# Fitting a nanobody to a helix and a strand edge

This site on bacterial ribosomal RNA small subunit methyltransferase D poses a mixed chemical problem. A helix lies beside an exposed strand edge, so a binder must accommodate greasy side chains, charged groups and backbone hydrogen bonds within one patch. All structures and binding outcomes here come from computation, and none is measured.

Target sequence: MGEIRITGGEFRGRIIRFPDEISLRPLTSFIRKAVFDSIDVEGAEILDLFAGSGSFGIEALSRGAKRVVFVEKSKKLSDAILKNLHALGIKSCKVVNQDVMSFLKSRSGREKYDIVFCDPPFSMNFDKDFFPLVKNFTRKYFILRRQKGKEIGDEKMLSEFFPYYKKRIYSDSVIFFAFERE

Starting nanobody: EVQLVESGGGLVQAGDSLRLSCTASGRTSSIKNMAWFRQAPGKEREFVSVIILSVGITDYADSVRGRFSISADSAKNTVYLQMNSLKPEDTAVYYCAVSFVSLLGWYKSQGQYEHWGQGTQVTVSS

Co-folded model of the target and the binder:
Amino acid sequence: MGEIRITGGEFRGRIIRFPDEISLRPLTSFIRKAVFDSIDVEGAEILDLFAGSGSFGIEALSRGAKRVVFVEKSKKLSDAILKNLHALGIKSCKVVNQDVMSFLKSRSGREKYDIVFCDPPFSMNFDKDFFPLVKNFTRKYFILRRQKGKEIGDEKMLSEFFPYYKKRIYSDSVIFFAFERE
Amino acid sequence: EVQLVESGGGLVQAGDSLRLSCTASGRTSSIKNMAWFRQAPGKEREFVSVIILSVGITDYADSVRGRFSISADSAKNTVYLQMNSLKPEDTAVYYCAVSFVSLLGWYKSQGQYEHWGQGTQVTVSS
Repeated sequence: MGEIRITGGEFRGRIIRFPDEISLRPLTSFIRKAVFDSIDVEGAEILDLFAGSGSFGIEALSRGAKRVVFVEKSKKLSDAILKNLHALGIKSCKVVNQDVMSFLKSRSGREKYDIVFCDPPFSMNFDKDFFPLVKNFTRKYFILRRQKGKEIGDEKMLSEFFPYYKKRIYSDSVIFFAFERE
Repeated sequence: EVQLVESGGGLVQAGDSLRLSCTASGRTSSIKNMAWFRQAPGKEREFVSVIILSVGITDYADSVRGRFSISADSAKNTVYLQMNSLKPEDTAVYYCAVSFVSLLGWYKSQGQYEHWGQGTQVTVSS
């Protein structure tokens, strides 16, 4: 059983629990706090792709996000997200137990979100259609985590669809903060 | 595809109990939420109850809380609505609905459901 502490907002200090999985690498509390200190989630509609433990989306809800859609392929992790949200009394969420590419293809053109967060397994290679699809879901920000040292191909593809972005390094992670200009 | 068949409706007197069933067939492994809605004559379809199958989380409309109970039998692909202490205002067509995503808080919106049964009539006389 993995545990993560919520670092800010309404549920600060609450613990979420989830089954351990080999590929699961949640943002540490330090990195998660640093990310949320640099973005404004108040009133935001958020898409949490590759949701894992749900820690990003749950933290966002704690910090005032309007609603979150979690997409997670693992049934065990999806059920854990549901249980944690229920225990917190959170009612503005959907949990989609589905492969992320299948989700994006089936809903393209029908949904947009203020913030799209994407934290895939570090070993994952993106399908060629991933970035153009994700752009169609993104109103303001697309946030992507990759493993430091393995991110160069992803950065090239990212820049073709999100020409405005910042890149920050946190320990073994590279986080891209891509945004839409008016 | 998924097909839903409701049963168990009928004419009863106020104070009576009734048990509705909704049996799903087809691609039932994709079903995440099963819900009951109802529609009285001249009214909009309204949420009654839901179960999130994988985790057993349930919820009810305030008008039925404490009187109605939802349960599931996964071996039969069936959900039940046990309706106790029925009132004339419970008179409606009761619909079973399913969603292929796990809805938390959104399960009260009929627009979130992919497939619907044909409905079963419940009539409660005073």

Numbering runs sequentially along each chain, without an antibody scheme. At the start, the binder's CDR2 loop meets the target helix at Asp79, Lys83 and His86, while CDR3 follows the strand from Cys93 to Val96. Every swap is in the binder, and each candidate is compared with the parent, the best design so far.

## 1. p.Val101His + p.Ser109Trp

Does this candidate enhance predicted binding?

Result: No, it sharply reduces predicted binding. The parent's Val101 rests against target Val96, while Ser109 has no lasting contact. The candidate has no reliable placement, so crowding by either new ring is only a possible cause.

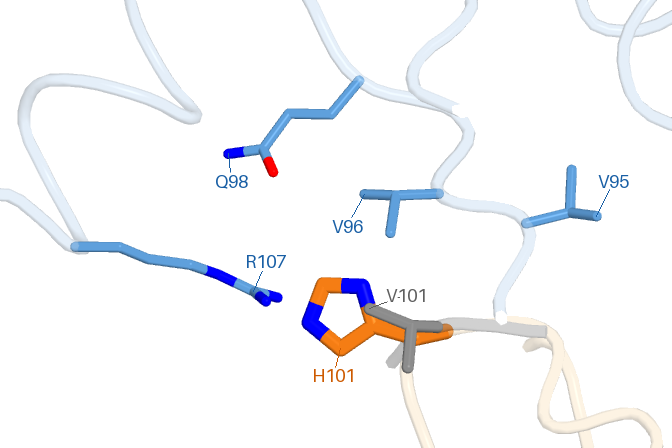
p.Val101His near target Val96 and Arg107, with the old side chain gray, the new one orange and target residues blue. In every panel, a dashed line is a polar contact in that particular model; some don't hold up in repeat predictions, and the text doesn't count them.

## 2. p.Val55Ala + p.Leu104Val

Would these swaps make the binder better?

Result: Probably not; it looks far worse. Binder Val55 touches target Asp79 and Lys83, while Leu104 meets Leu85 and hydrogen-bonds to Cys93, backbone to backbone. Reshaping these hydrophobic contacts may loosen the fit, though the model cannot position the candidate with confidence.

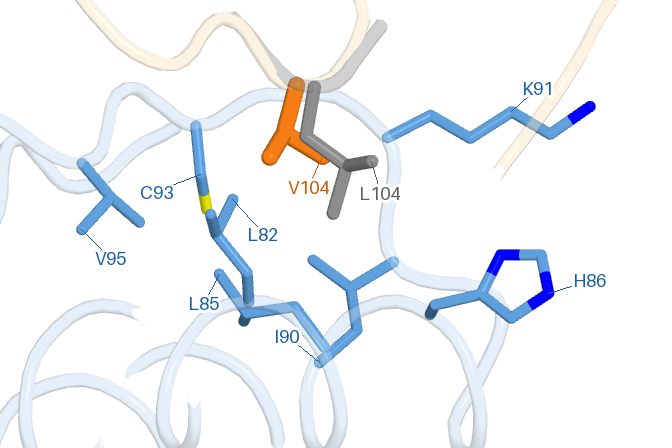
p.Leu104Val beside target Leu82, Leu85 and Cys93.

## 3. p.Leu104Ser + p.Gln112Glu

Is this candidate expected to bind more tightly or more loosely than the parent?

Result: Much more loosely, by prediction, and without a dependable pose. Serine removes the greasy side chain that meets target Leu85. Glutamate could in principle pair with target Lys94, Gln112's hydrogen-bond partner, so position 104 is the likelier culprit.

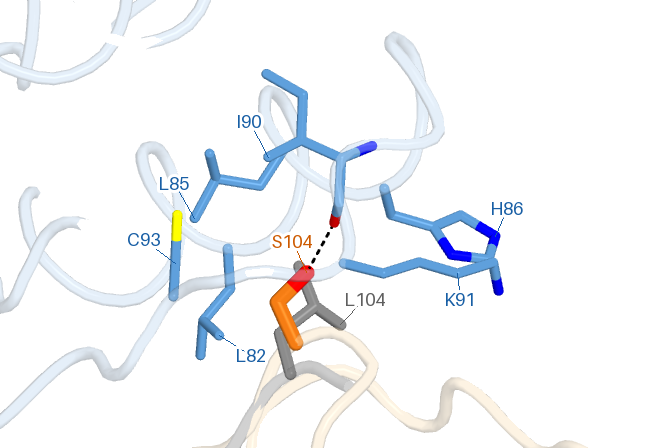
p.Leu104Ser beside target Leu85, His86 and Cys93.

## 4. p.Val101Asp + p.Trp106Glu

Which better describes this candidate: a stronger predicted binder than the parent, or a weaker one?

Result: A stronger predicted binder, and the new parent. Asp101 keeps valine's contact with target Val96 and adds salt bridges to Lys94 and Arg107. Glu106 trades tryptophan's packing against target Arg67 and Lys94 for a salt bridge to Arg67. These basic residues appear to favor acidic partners, although neither swap can be credited alone.

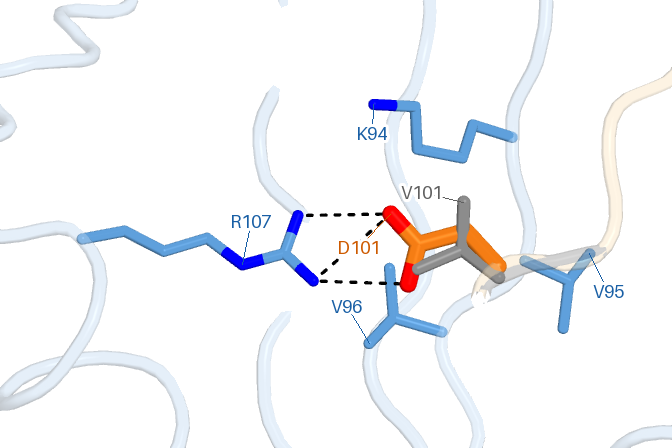
p.Val101Asp among target Lys94, Val96 and Arg107.

## 5. p.Val55Glu + p.Leu104Met

Do these swaps enhance modelled binding?

Result: No, modelled binding falls steeply, and the pose becomes uncertain. Binder Val55 lies against target Asp79, Leu82 and Lys83, where glutamate might be repelled by the aspartate. Methionine stays hydrophobic but may not reproduce Leu104's fit against target Leu82, Leu85 and Cys93.

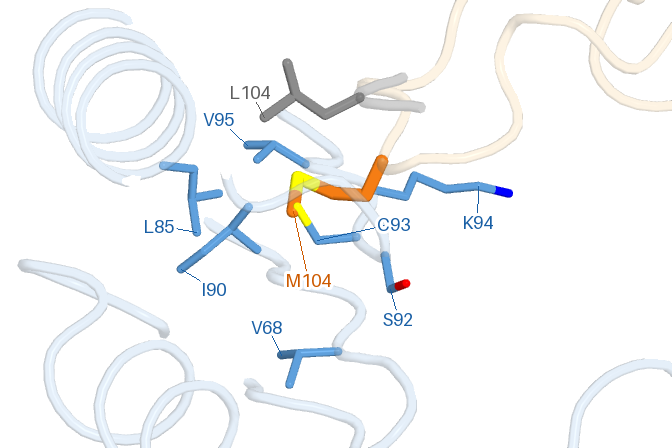
p.Leu104Met, overlaid on the parent's pose, near target Leu85, Cys93 and Val95.

## 6. p.Ile57Val + p.Ser102Lys

Would this pair improve the binder?

Result: Probably not; it looks much worse, with no trustworthy placement. Binder Ile57 contacts target His86, and valine has less reach. Ser102 touches target Leu82 and Val95 and shares a backbone hydrogen bond with Val95. Lysine's charge may be unwelcome between those nonpolar neighbors.

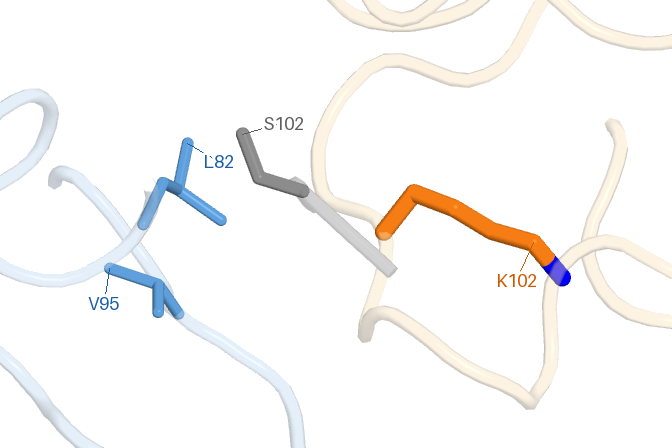
p.Ser102Lys beside target Leu82 and Val95.

## 7. p.Asp101Tyr + p.Gly105Val

Should this candidate hold the target more tightly or more loosely?

Result: Far more loosely, the model predicts, and it finds no convincing pose. Tyrosine cannot supply Asp101's salt bridges to target Lys94 and Arg107. Binder Gly105 only grazes target Lys91, but replacing it may restrict how the loop bends.

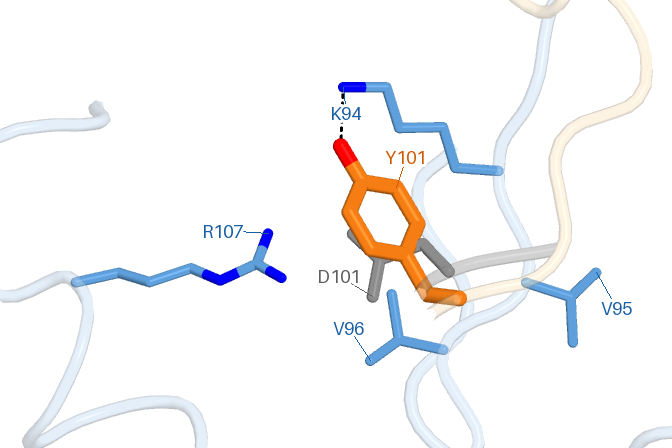
p.Asp101Tyr among target Lys94, Val96 and Arg107.

## 8. p.Ile52Met + p.Ser102Thr

Is this a stronger or a weaker predicted binder?

Result: A much weaker one in prediction, with an unresolved pose. Binder Ile52 only brushes target Leu82. Threonine adds a branch next to the backbone, where Ser102 pairs with target Val95. That might crowd the strand, but the contacts do not establish why such mild swaps cost so much.

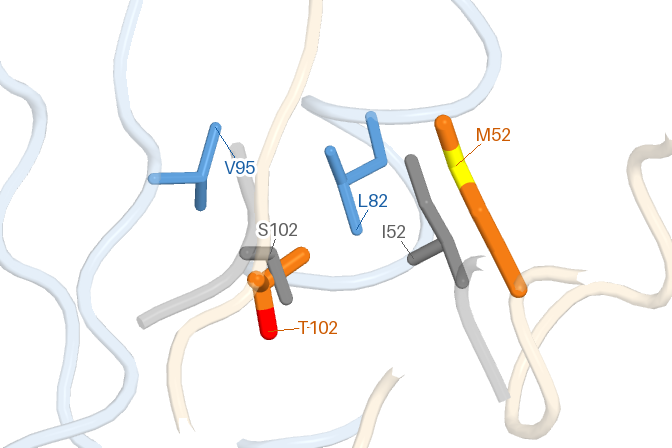
p.Ile52Met + p.Ser102Thr near target Leu82 and Val95.

## 9. p.Ser102Val + p.Gly105Lys

Does this combination enhance computed binding?

Result: No, computed binding drops heavily, leaving no reliable pose. Valine should suit target Leu82 and Val95 chemically, but it branches as threonine does. Lysine replaces the flexible Gly105 and brings positive charge near target Lys91. Either could be responsible.

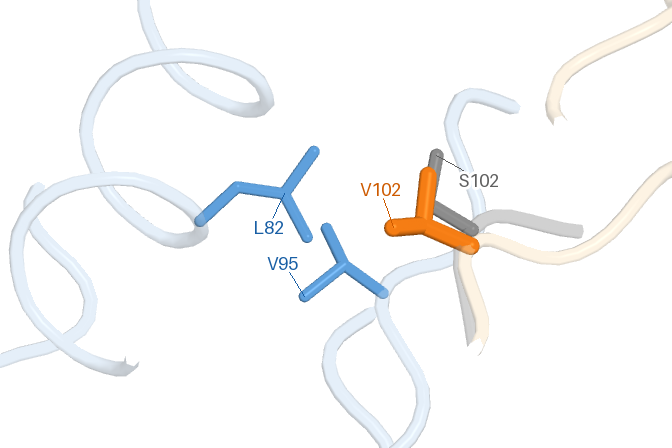
p.Ser102Val beside target Leu82 and Val95.

## 10. p.Asn33Thr + p.Ser102Met

Would these changes make a better binder?

Result: Probably, yes, and this candidate becomes the parent. Met102 keeps serine's contacts with target Leu82 and Val95, including the backbone hydrogen bond, and also reaches Ser78. An uncharged, unbranched chain may fit where lysine, threonine and valine seem not to.

Elsewhere, binder Ile52 settles against Leu82, Leu104 gains His86, and Glu106 hydrogen-bonds to the Cys93 backbone. Position 33 in CDR1 has no steady target contact before or after, though it could contribute indirectly.

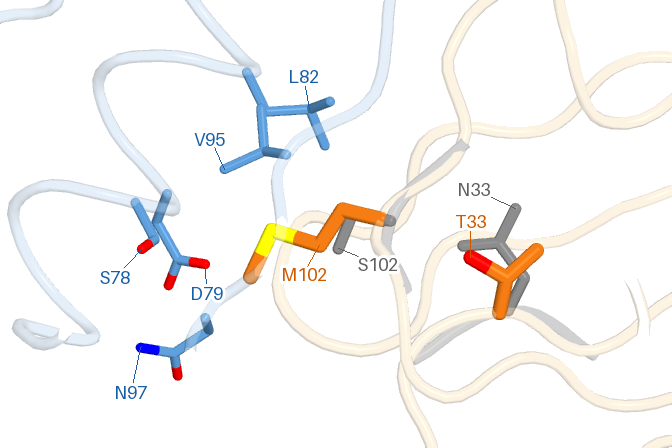
p.Asn33Thr + p.Ser102Met near target Ser78, Leu82 and Val95.

## 11. p.Asp101Ile + p.Leu104Tyr

Is binding expected to be tighter or looser than the parent's?

Result: Much looser, by prediction, with no secure placement. Isoleucine gives up the charge that pairs with target Lys94 and Arg107. Tyrosine's ring may also be the wrong shape for the space Leu104 fills among target Leu82, Leu85, His86 and Cys93.

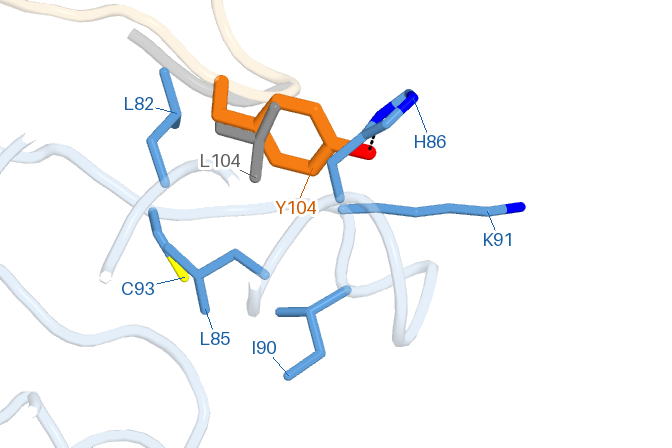
p.Leu104Tyr among target Leu82, Leu85, His86 and Cys93.

## 12. p.Asp101Gln + p.Gly105Phe

Which describes this candidate in the model: stronger or weaker?

Result: A far weaker predicted binder, whose position is uncertain. Glutamine is polar but neutral, so it cannot replace the salt bridges to target Lys94 and Arg107. Phenylalanine adds bulk near target Lys91, where the loop may need glycine's freedom.

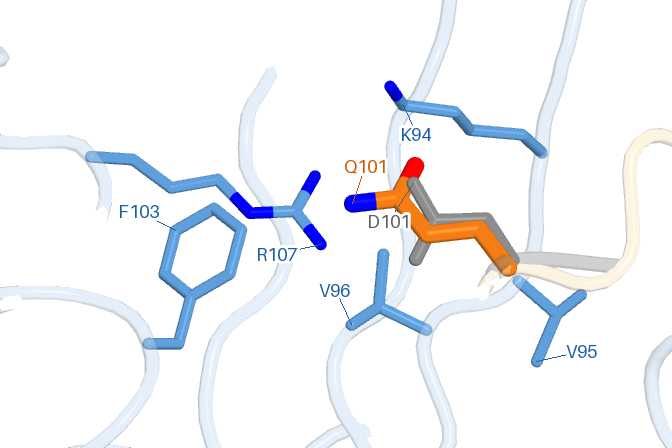
p.Asp101Gln, overlaid on the parent's pose, near target Lys94, Val96 and Arg107.

## 13. p.Asp101Glu + p.Leu104Val

Does this pair enhance predicted binding?

Result: No, it greatly reduces predicted binding, and no firm pose emerges. Glutamate keeps the charge facing target Lys94 and Arg107 but is longer. Valine again alters Leu104's fit against the target helix, and may account for the loss by itself.

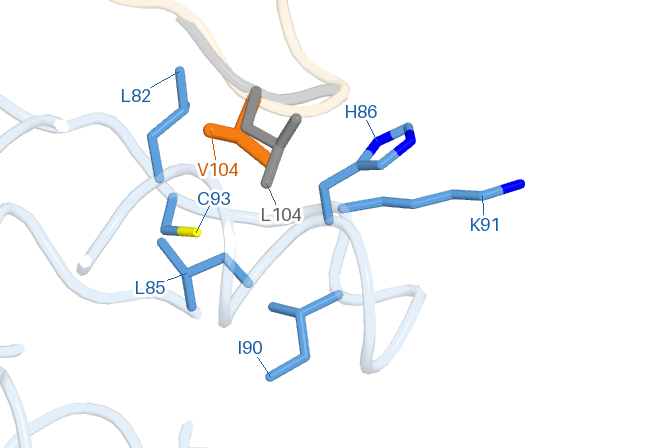
p.Leu104Val among target Leu82, Leu85, His86 and Cys93.

## 14. p.Val55Arg + p.Glu106Asn

Would this candidate be an improvement?

Result: Probably not; it looks far worse and cannot be placed reliably. Asparagine lacks the charge for Glu106's salt bridge to target Arg67. Arginine could pair with target Asp79, but it replaces compact Val55 next to Leu82 and the positive Lys83.

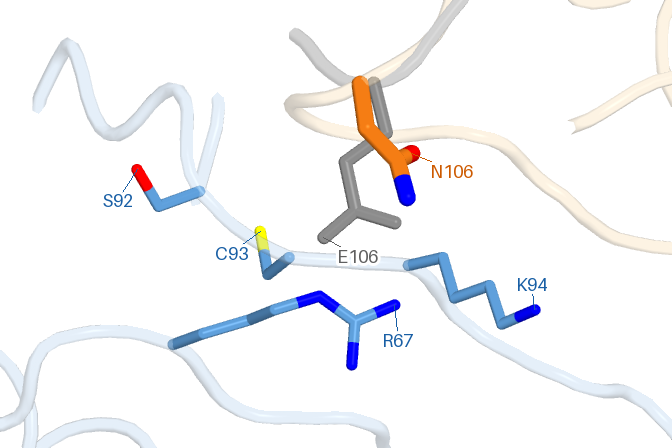
p.Glu106Asn, overlaid on the parent's pose, near target Arg67, Cys93 and Lys94.

## 15. p.Tyr107Glu + p.Gln110Glu

Is this candidate predicted to bind more tightly or more loosely?

Result: More tightly, by prediction, so both swaps are kept. Neither binder position steadily touches the target before or after, and Glu106 even loses its contacts with target Cys93. The contacts do not explain the gain, though longer-range attraction to the basic patch is plausible.

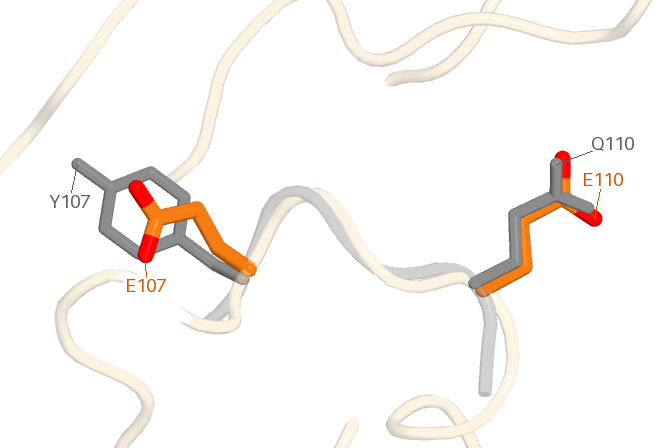
p.Tyr107Glu + p.Gln110Glu, with no target residue close enough to draw.

## What does this target want from a binder?

Candidate 15 is the best overall, with a confidently modelled interface and far better predicted binding than the start. It carries p.Asn33Thr + p.Val101Asp + p.Ser102Met + p.Trp106Glu + p.Tyr107Glu + p.Gln110Glu.

Final nanobody: EVQLVESGGGLVQAGDSLRLSCTASGRTSSIKTMAWFRQAPGKEREFVSVIILSVGITDYADSVRGRFSISADSAKNTVYLQMNSLKPEDTAVYYCAVSFDMLLGEEKSEGQYEHWGQGTQVTVSS

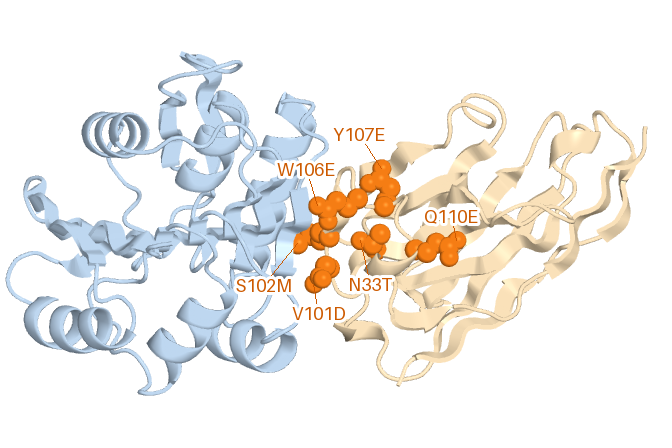
The final complex, with the target pale blue, the binder pale orange and side chains changed from the start as orange spheres.

The predictions favor a hydrophobic center flanked by acids. Binder Met102 and Leu104 pair with the target's backbone at Val95 and Cys93 while their side chains meet the helix around Leu82. Asp101 answers target Lys94 and Arg107, and Glu106 answers Arg67. In CDR2, nonpolar Ile52, Val55 and Ile57 cover the helix, and Ser54 hydrogen-bonds to target Asp79.

The predictions disfavor replacing binder Leu104, Val55 or Gly105, removing the acids at 101 and 106, or putting lysine or a β-branched residue at 102. Because every candidate combines two swaps, these single-position preferences remain inferences.